# Design review: a nanobody against muconolactone Delta-isomerase

The starting design is a 125-residue nanobody with no reliably predicted position on its target, muconolactone Delta-isomerase from the Terrabacteria group. Every structure and outcome here is computed, and none has been tested experimentally.

Target: MEFLVRSENNLPRDTPEHVQRQLRAEERQRAQELREAGILRRLWRVPGRNAAIGLYEAADATELHTALTSLPMWTWMDISIEPLATHPQEMPPS

Starting design: DVQLVESGGGLVQPGGSLRLSCAASGFTFSNRDMGWFRQAPGKEREFIGAISANGDNTYYAVSEKGRFTISRDNSKNTLYLQMNSLRPEDTAVYYCAAAFAFPRGGELIIIIHYWGQGTLVTVSS

A model of the two together, with the target as the first chain:
Amino acid sequence: MEFLVRSENNLPRDTPEHVQRQLRAEERQRAQELREAGILRRLWRVPGRNAAIGLYEAADATELHTALTSLPMWTWMDISIEPLATHPQEMPPS
Amino acid sequence: DVQLVESGGGLVQPGGSLRLSCAASGFTFSNRDMGWFRQAPGKEREFIGAISANGDNTYYAVSEKGRFTISRDNSKNTLYLQMNSLRPEDTAVYYCAAAFAFPRGGELIIIIHYWGQGTLVTVSS
Repeated sequence: MEFLVRSENNLPRDTPEHVQRQLRAEERQRAQELREAGILRRLWRVPGRNAAIGLYEAADATELHTALTSLPMWTWMDISIEPLATHPQEMPPS
Repeated sequence: DVQLVESGGGLVQPGGSLRLSCAASGFTFSNRDMGWFRQAPGKEREFIGAISANGDNTYYAVSEKGRFTISRDNSKNTLYLQMNSLRPEDTAVYYCAAAFAFPRGGELIIIIHYWGQGTLVTVSS
């Protein structure tokens, strides 16, 4: 199944800069791991917001939740999820 | 610089036990899944098992048969492999690895980012 996941990062403004840099580096690495595993297919920045949209592929909501909660900054994210069904126009007739 | 240093290898008699350690540095150990692999002479590197970053989940290769136990101590940045009831076919170089381990569809996806140098275990009478 495919899911569009919007995440807005609300890391506290008073977080020390070196902690912020470490968390961002670890988050980037985890995102690369999710890409290599075939779970995170695409990622977009939302212009003008500290937010991203990711296209995730997961077997179900539990697998998606596992992927999302593996992100180092997960607890500071406001997350919304839109499950996607296959559109008939994307089905290959041959 | 990431370093993974295995220790505890050596010569052991069949039926014996060994505990391997892997000291980790250069990354946030508590945020990283870890794994154990081995490579016997003339064979490909074989997955033994993995443990999640917080230690709550462990995964073992089917061939392990309950003789091996993976654990970690995040306060010491150390990964462990307890091996019991050792057999001559367990003779191999044992590697720890920093990884990403994700259970998906009844399989374990594992991606290795860093390898240790290896420690030799020889099981012989």

Numbering runs sequentially along each chain, not by an antibody scheme. Each step mutates the parent, meaning the best design so far, and is compared with it.

## Step 1: Methionine in place of Arg104

The binder's Arg104, in the CDR3 loop, has no assignable contacts in the parent. With methionine there, the design is less likely to bind, by the model. Its placement stays uncertain. Methionine is long but uncharged, so the missing charge may matter.

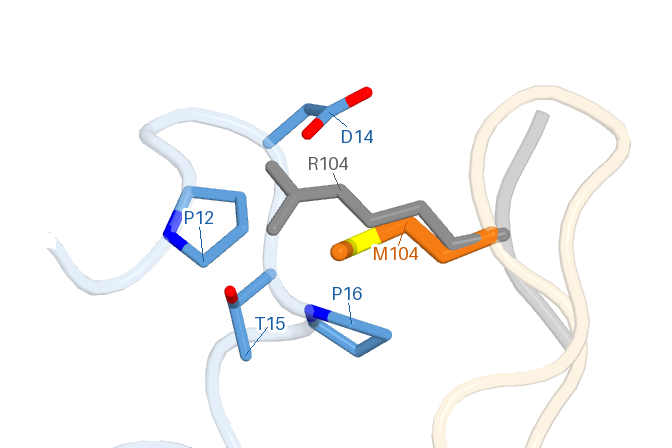
Methionine (orange) in place of Arg104 (gray), with target Pro12, Asp14, Thr15 and Pro16 (blue) and the old binder laid onto the new pose. Here and below, any dashes link polar atoms that lie close in one sampled model; a bond that most other predictions lack is treated as absent in the text.

## Step 2: Phenylalanine in place of His113

This CDR3 mutation keeps a ring but removes its hydrogen-bonding nitrogens, whose partners in the parent are unknown. The variant comes out behind in the prediction. It finds no definite position either, so a need for polarity here is only an inference.

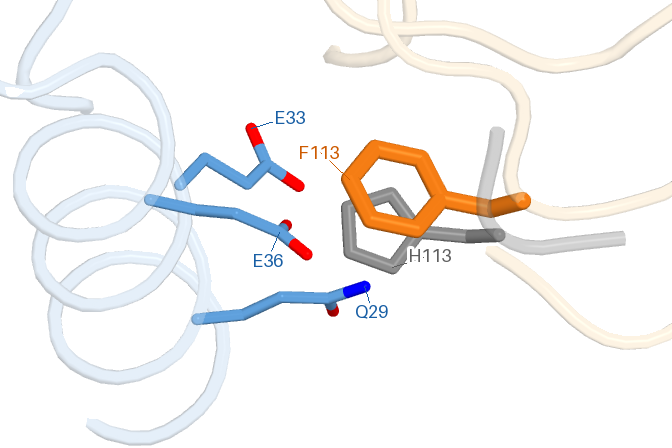
Phenylalanine in place of His113, with target Gln29, Glu33 and Glu36.

## Step 3: Leucine in place of Ile109

Leucine matches this CDR3 isoleucine in size but branches farther from the backbone. The result is a predicted loss. Side-chain shape may matter, though there are no dependable contacts to show how.

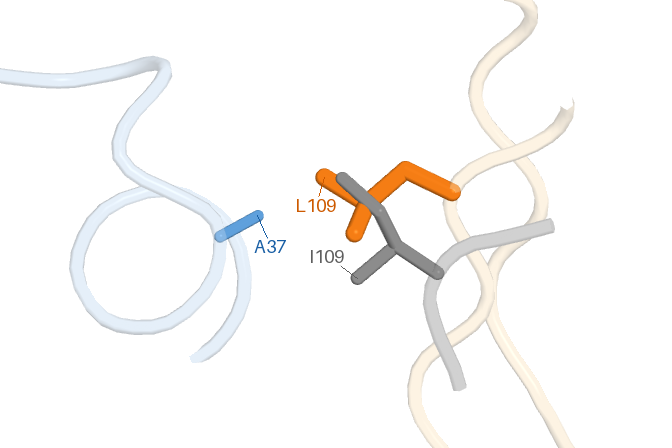
Leucine in place of Ile109, with target Ala37.

## Step 4: Methionine in place of Phe100

A flat aromatic ring in CDR3 becomes a flexible hydrophobic chain. This variant is inferior by the score, and its position remains unresolved. Hydrophobic character alone seems not to replace the ring.

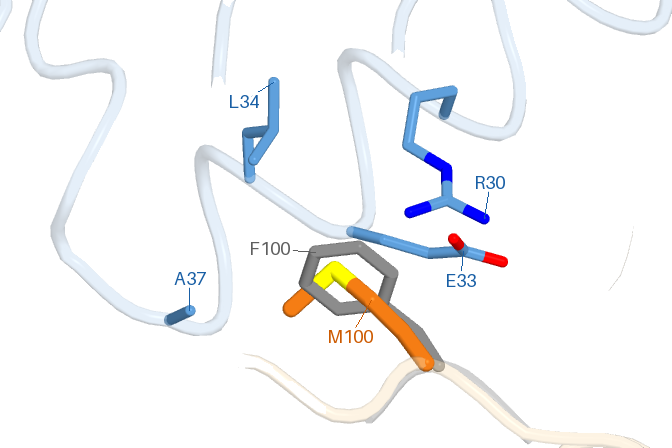
Methionine in place of Phe100, with target Arg30, Glu33, Leu34 and Ala37.

## Step 5: Glutamate in place of Ile109

Here the binder's nonpolar Ile109 gives way to a negative charge. The design comes out behind in the prediction, still without a clear interface. Since leucine also loses, the preference may be for isoleucine's shape as well as its lack of charge.

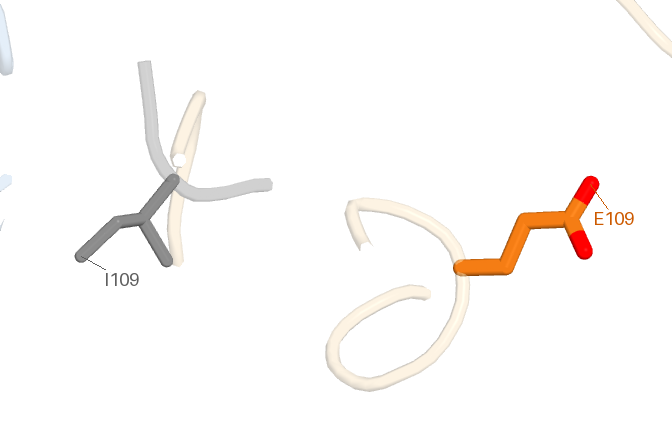
Glutamate in place of Ile109, with the old binder laid onto the new pose and no target residue close enough to draw.

## Step 6: Histidine in place of Arg32

In CDR1, a long cationic side chain becomes a shorter, mostly neutral polar ring. The prediction is about level, and the parent is kept. Neither design is reliably placed, but a full positive charge appears dispensable here at this stage.

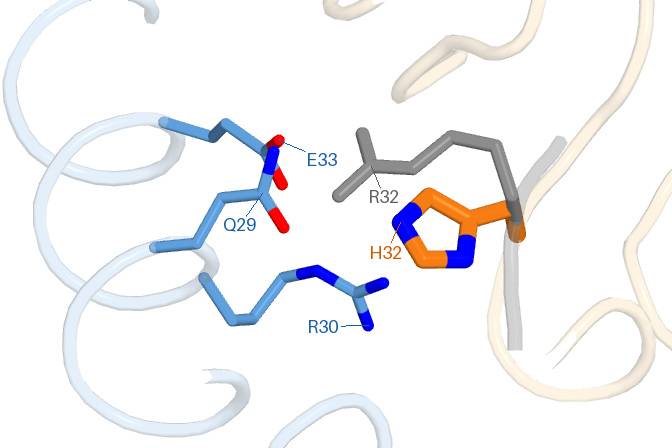
Histidine in place of Arg32, with target Gln29, Arg30 and Glu33.

## Step 7: Isoleucine in place of Arg32

The same binder position takes a branched hydrocarbon. By the model, this variant is less likely to bind. No trustworthy contacts emerge, but the contrast with histidine suggests that the position prefers a side chain able to form hydrogen bonds.

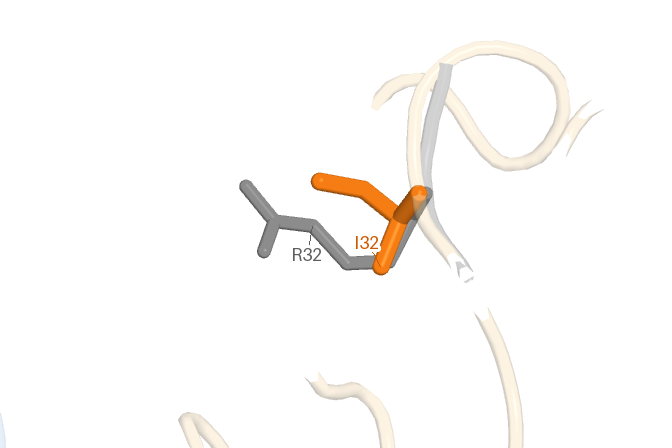
Isoleucine in place of Arg32, with the old binder laid onto the new pose and no target residue in drawing range.

## Step 8: Threonine in place of Phe102

A large CDR3 ring is exchanged for a small side chain bearing a hydroxyl. A predicted loss follows. Reduced hydrophobic surface or added polarity could be responsible, although the binder's placement is too uncertain to say.

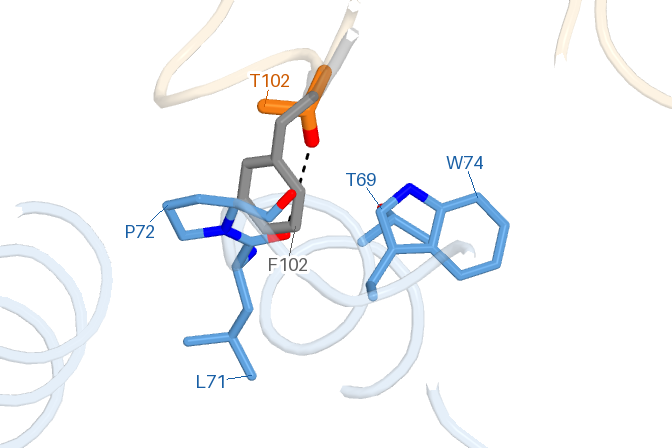
Threonine in place of Phe102, with target Thr69, Leu71, Pro72 and Trp74 and the old binder laid onto the new pose.

## Step 9: Arginine in place of Ser30

The binder's Ser30, a small CDR1 residue with no established partner, becomes long and positively charged. The variant comes out ahead in the prediction and becomes the parent.

The complex is now defined well enough to read, with CDR1 and CDR3 against a largely helical surface. Yet the new arginine makes no lasting contact with the target, so direct contacts do not explain the gain. It may influence the loop's shape or be drawn from a distance toward the site's many glutamates.

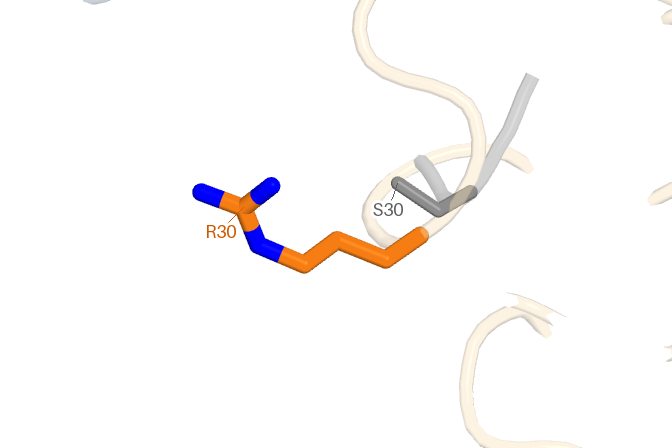
Arginine in place of the binder's Ser30, with no target residue near enough to draw.

## Step 10: Tyrosine in place of Phe102

In the new parent, Phe102 rests against target Ile39, Glu63, Thr66 and Ala67. Tyrosine adds a hydroxyl to its ring. The design is far inferior by the score and loses its defined position. This largely nonpolar patch probably has no room or no partner for the hydroxyl.

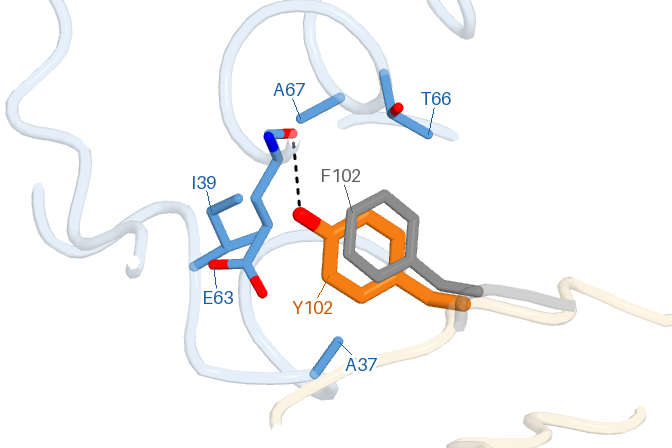
Tyrosine in place of Phe102, with target Ala37, Ile39, Glu63, Thr66 and Ala67.

## Step 11: Lysine in place of Arg32, methionine in place of Phe100

The binder's Arg32 forms a salt bridge with target Glu33 and a hydrogen bond with Gln29, while lying near the like charge of target Arg30. The binder's Phe100 lies against target Arg30, Glu33 and Leu34. Changing both brings a large predicted loss, with no reliable placement. Methionine has already lost on its own in step 4, but lysine's share cannot be separated.

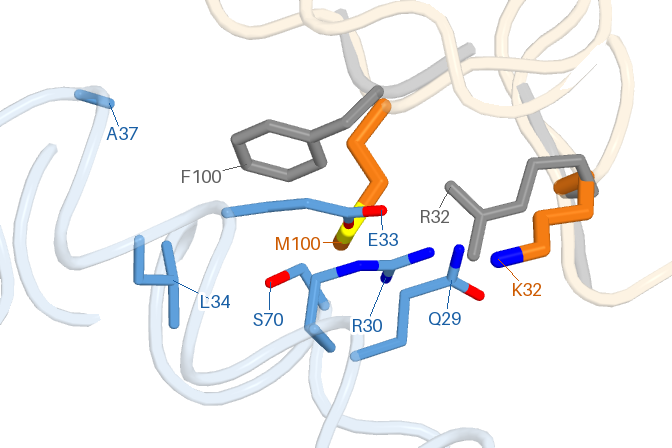
Lysine in place of Arg32 and methionine in place of Phe100, laid onto the parent's pose, with target Gln29, Arg30, Glu33 and Leu34.

## Step 12: Methionine in place of Phe100, tyrosine in place of Phe102

These binder rings cover neighboring patches, one around target Leu34 and the other around target Ile39. The double mutant is far less likely to bind, by the model, and has no settled position. Each mutation is unfavorable alone, and nothing suggests that either compensates for the other.

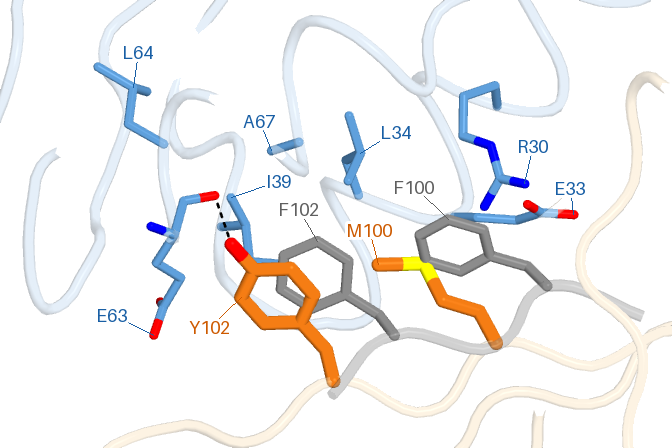
Methionine in place of Phe100 and tyrosine in place of Phe102, with target Arg30, Glu33, Leu34, Ile39, Glu63 and Ala67.

## Step 13: Glutamine in place of Phe100, glutamate in place of Phe102

The same rings, over target Leu34 and Ile39, become an amide and an acid. This variant comes out far behind in the prediction, and its interface cannot be resolved. Burying polar groups on nonpolar surface is a likely cost, and the acid may also repel target Glu63, though neither effect is isolated.

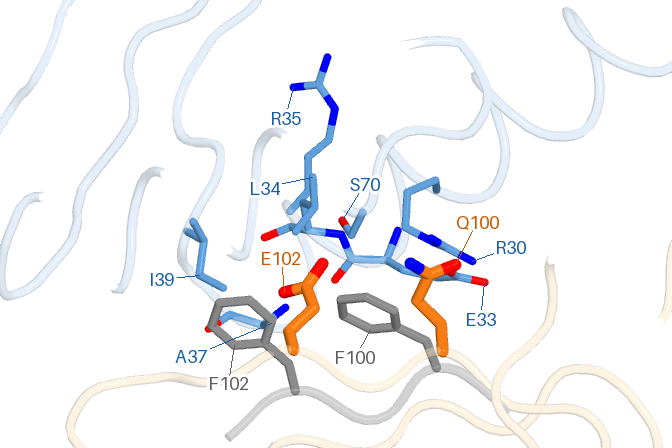
Glutamine in place of Phe100 and glutamate in place of Phe102, laid onto the parent's pose, with target Arg30, Glu33, Leu34 and Ile39.

## Step 14: Isoleucine in place of Phe100, proline in place of Tyr114

In CDR3, Phe100 touches target Arg30, Glu33 and Leu34, whereas Tyr114 has no consistent target partner. The predicted loss is large, and the placement becomes uncertain. Isoleucine may cover the helix poorly, proline may distort the base of the loop, or both.

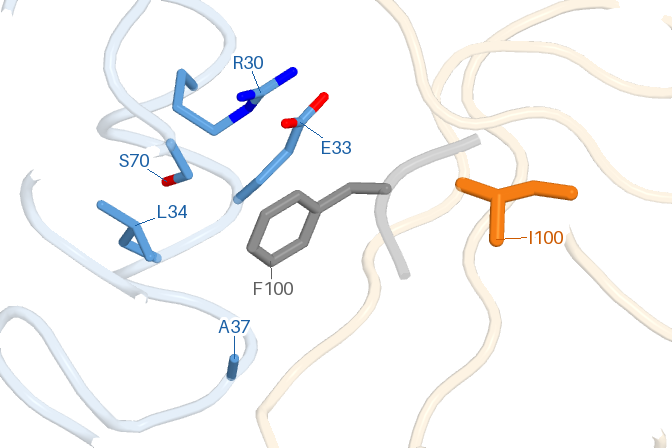
Isoleucine in place of Phe100, laid onto the parent's pose, with target Arg30, Glu33, Leu34, Ala37 and Ser70.

## Step 15: Histidine in place of Arg32, serine in place of Arg104

The binder's Arg32 engages target Gln29 and Glu33. Its Arg104 hydrogen-bonds to the target backbone at Ala37, Gly38 and Glu57, leans on Ile39 and Glu63, and forms a salt bridge with Glu63. Replacing both leaves a design far inferior by the score, with no dependable position. Serine's inability to span those contacts is a plausible cause, but histidine was tolerated only in an earlier parent and may contribute.

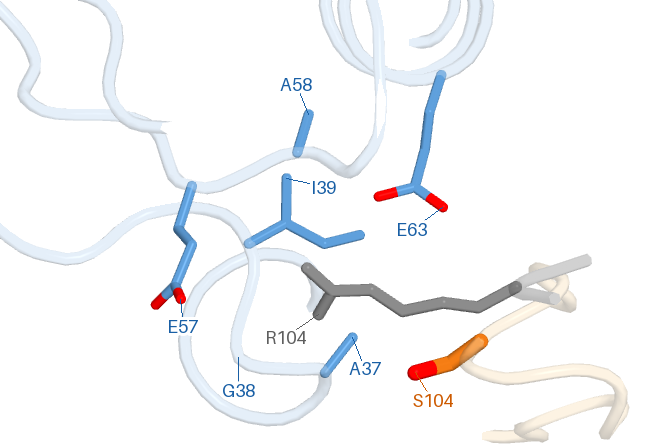
Serine in place of Arg104, laid onto the parent's pose, with target Ala37, Gly38, Ile39, Glu57 and Glu63.

## Step 16: Isoleucine in place of Phe102

The binder ring against target Ile39, Glu63, Thr66 and Ala67 becomes a smaller, fully nonpolar side chain. The prediction is essentially unchanged, so the parent stays.

Isoleucine keeps those neighbors except Glu63, which gains a hydrogen bond from the backbone of binder Gly105. Binder Arg104 settles against target Gly38 but loses its Glu63 salt bridge and Glu57 backbone bond, and binder Arg32 releases target Gln29. Set beside threonine and tyrosine, this suggests that position 102 needs nonpolar bulk more than aromaticity.

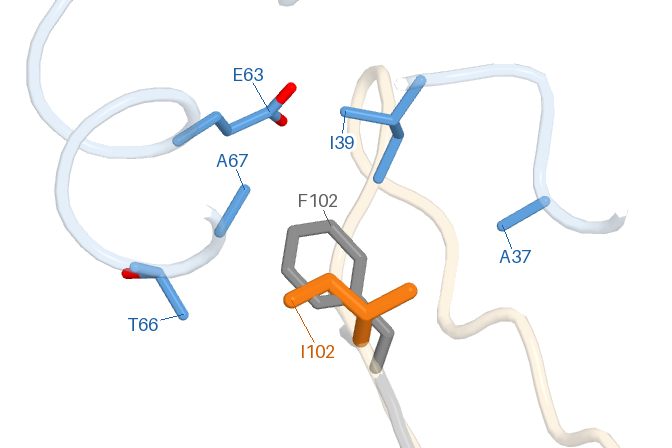
Isoleucine in place of Phe102, with target Ala37, Ile39, Glu63, Thr66 and Ala67.

## Step 17: Phenylalanine in place of Asn31, isoleucine in place of Phe102

In CDR1, Asn31 hydrogen-bonds to target Glu26 and, through its backbone, to target Arg30. The binder's Phe102 occupies the patch around target Ile39. With both mutations the design comes out far ahead in the prediction, and both carry forward.

The new Phe31 lies against target Leu23, Glu26 and Pro72, and Ile102 against target Leu34, Ile39 and Thr66. Binder Asp33 gains a salt bridge with target Arg30, while binder Phe100 and Arg104 add packing against target Ala37 and Gly38, respectively. Hydrogen bonds from binder Thr28, Arg32 and Arg104 to target Glu26, Gln29 and the Glu57 backbone disappear.

Because isoleucine alone is neutral, the gain points to Phe31, probably through covering nonpolar surface that asparagine leaves unused. Whether it needs Ile102 alongside it is untested.

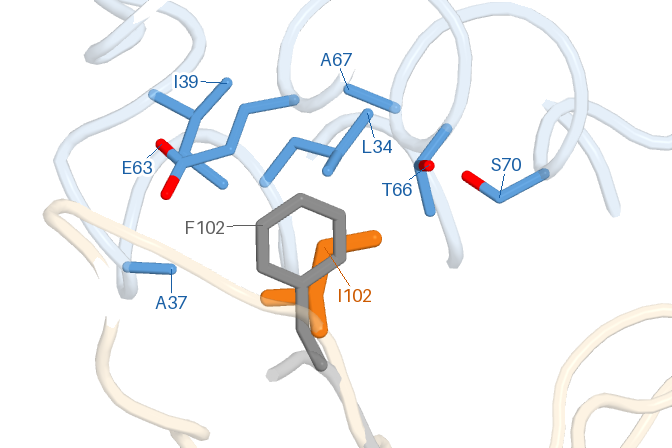
Isoleucine in place of Phe102, with target Leu34, Ala37, Ile39, Glu63, Thr66, Ala67 and Ser70.

## Step 18: Arginine in place of Gly105

The binder's Gly105, in CDR3, hydrogen-bonds through its backbone to target Glu63. With arginine the design is about even by the score, and glycine is retained. The backbone bond survives, the new side chain forms a salt bridge with target Glu57, and binder Arg104 adds packing against target Ala37. The cost of ordering and desolvating a long side chain may cancel these additions.

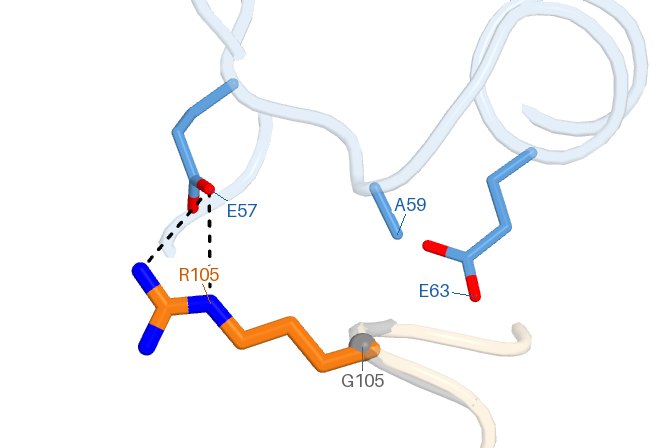
Arginine in place of Gly105, with target Glu57, Ala59 and Glu63.

## Step 19: Arginine in place of Ile111

In CDR3, Ile111 only grazes target Glu36. The arginine variant is more likely to bind, by the model, and becomes the parent. Arginine lies along Glu36, pairs with its carboxylate and hydrogen-bonds to its backbone, while binder Thr28 regains its bond to target Glu26. The likely reason is that arginine has the reach and charge to engage an acid that isoleucine cannot use.

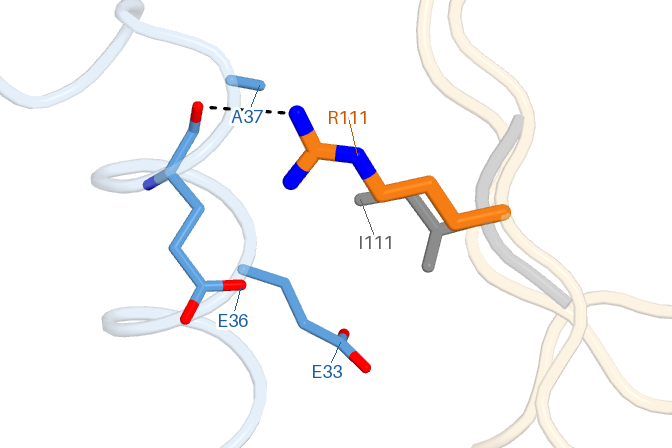
Arginine in place of Ile111, with target Glu33, Glu36 and Ala37.

## Binder Arg30, Phe31, Ile102 and Arg111 together

The best design overall is that of step 19, which also carries the mutations of steps 9 and 17. It is far superior to the start by the score, and its interface is predicted with confidence.

Final design: DVQLVESGGGLVQPGGSLRLSCAASGFTFRFRDMGWFRQAPGKEREFIGAISANGDNTYYAVSEKGRFTISRDNSKNTLYLQMNSLRPEDTAVYYCAAAFAIPRGGELIIRIHYWGQGTLVTVSS

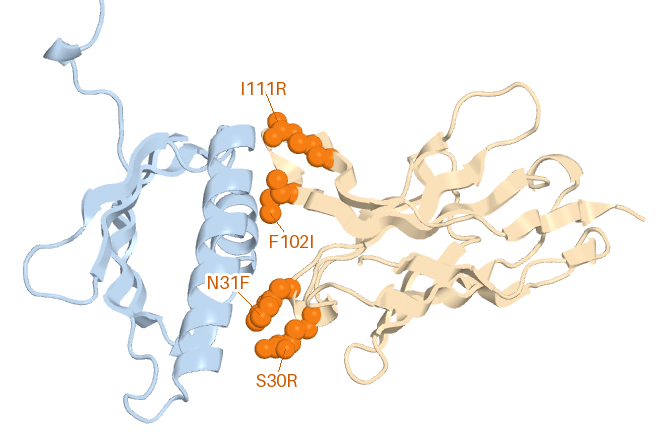
The whole final complex, with the target pale blue, the binder pale orange and side chains that differ from the start as orange spheres.

## What the predictions favor against this target

The predictions favor hydrophobic side chains on two patches. Binder Phe31 covers target Leu23 and Pro72, while binder Phe100 and Ile102 cover the surface around target Leu34, Ala37, Ile39 and Thr66, flanked by binder Pro103 and Ile109. Position 100 does best with phenylalanine, 102 accepts isoleucine or phenylalanine, and 109 prefers isoleucine.

Around these patches, complementary polar groups are favored. Binder Arg32, Arg104 and Arg111 pair with target Glu33, Glu57 and Glu36, respectively, and binder Asp33 with target Arg30. Arg104 also holds the target backbone at Ala37 and Gly38. Binder Thr28 hydrogen-bonds to target Gln22 and Glu26, binder His113 to target Glu33, and the backbone of binder Gly105 and Gly106 to target Glu63. Arginine is favored at binder position 30 without a steady contact, whereas an extra salt bridge from 105 brings no predicted gain.

By the same predictions, the changes to avoid are hydroxyl-bearing or acidic side chains at binder position 102, removal of the ring at 100, leucine or glutamate at 109, and nonpolar replacements at 32, 104 and 113.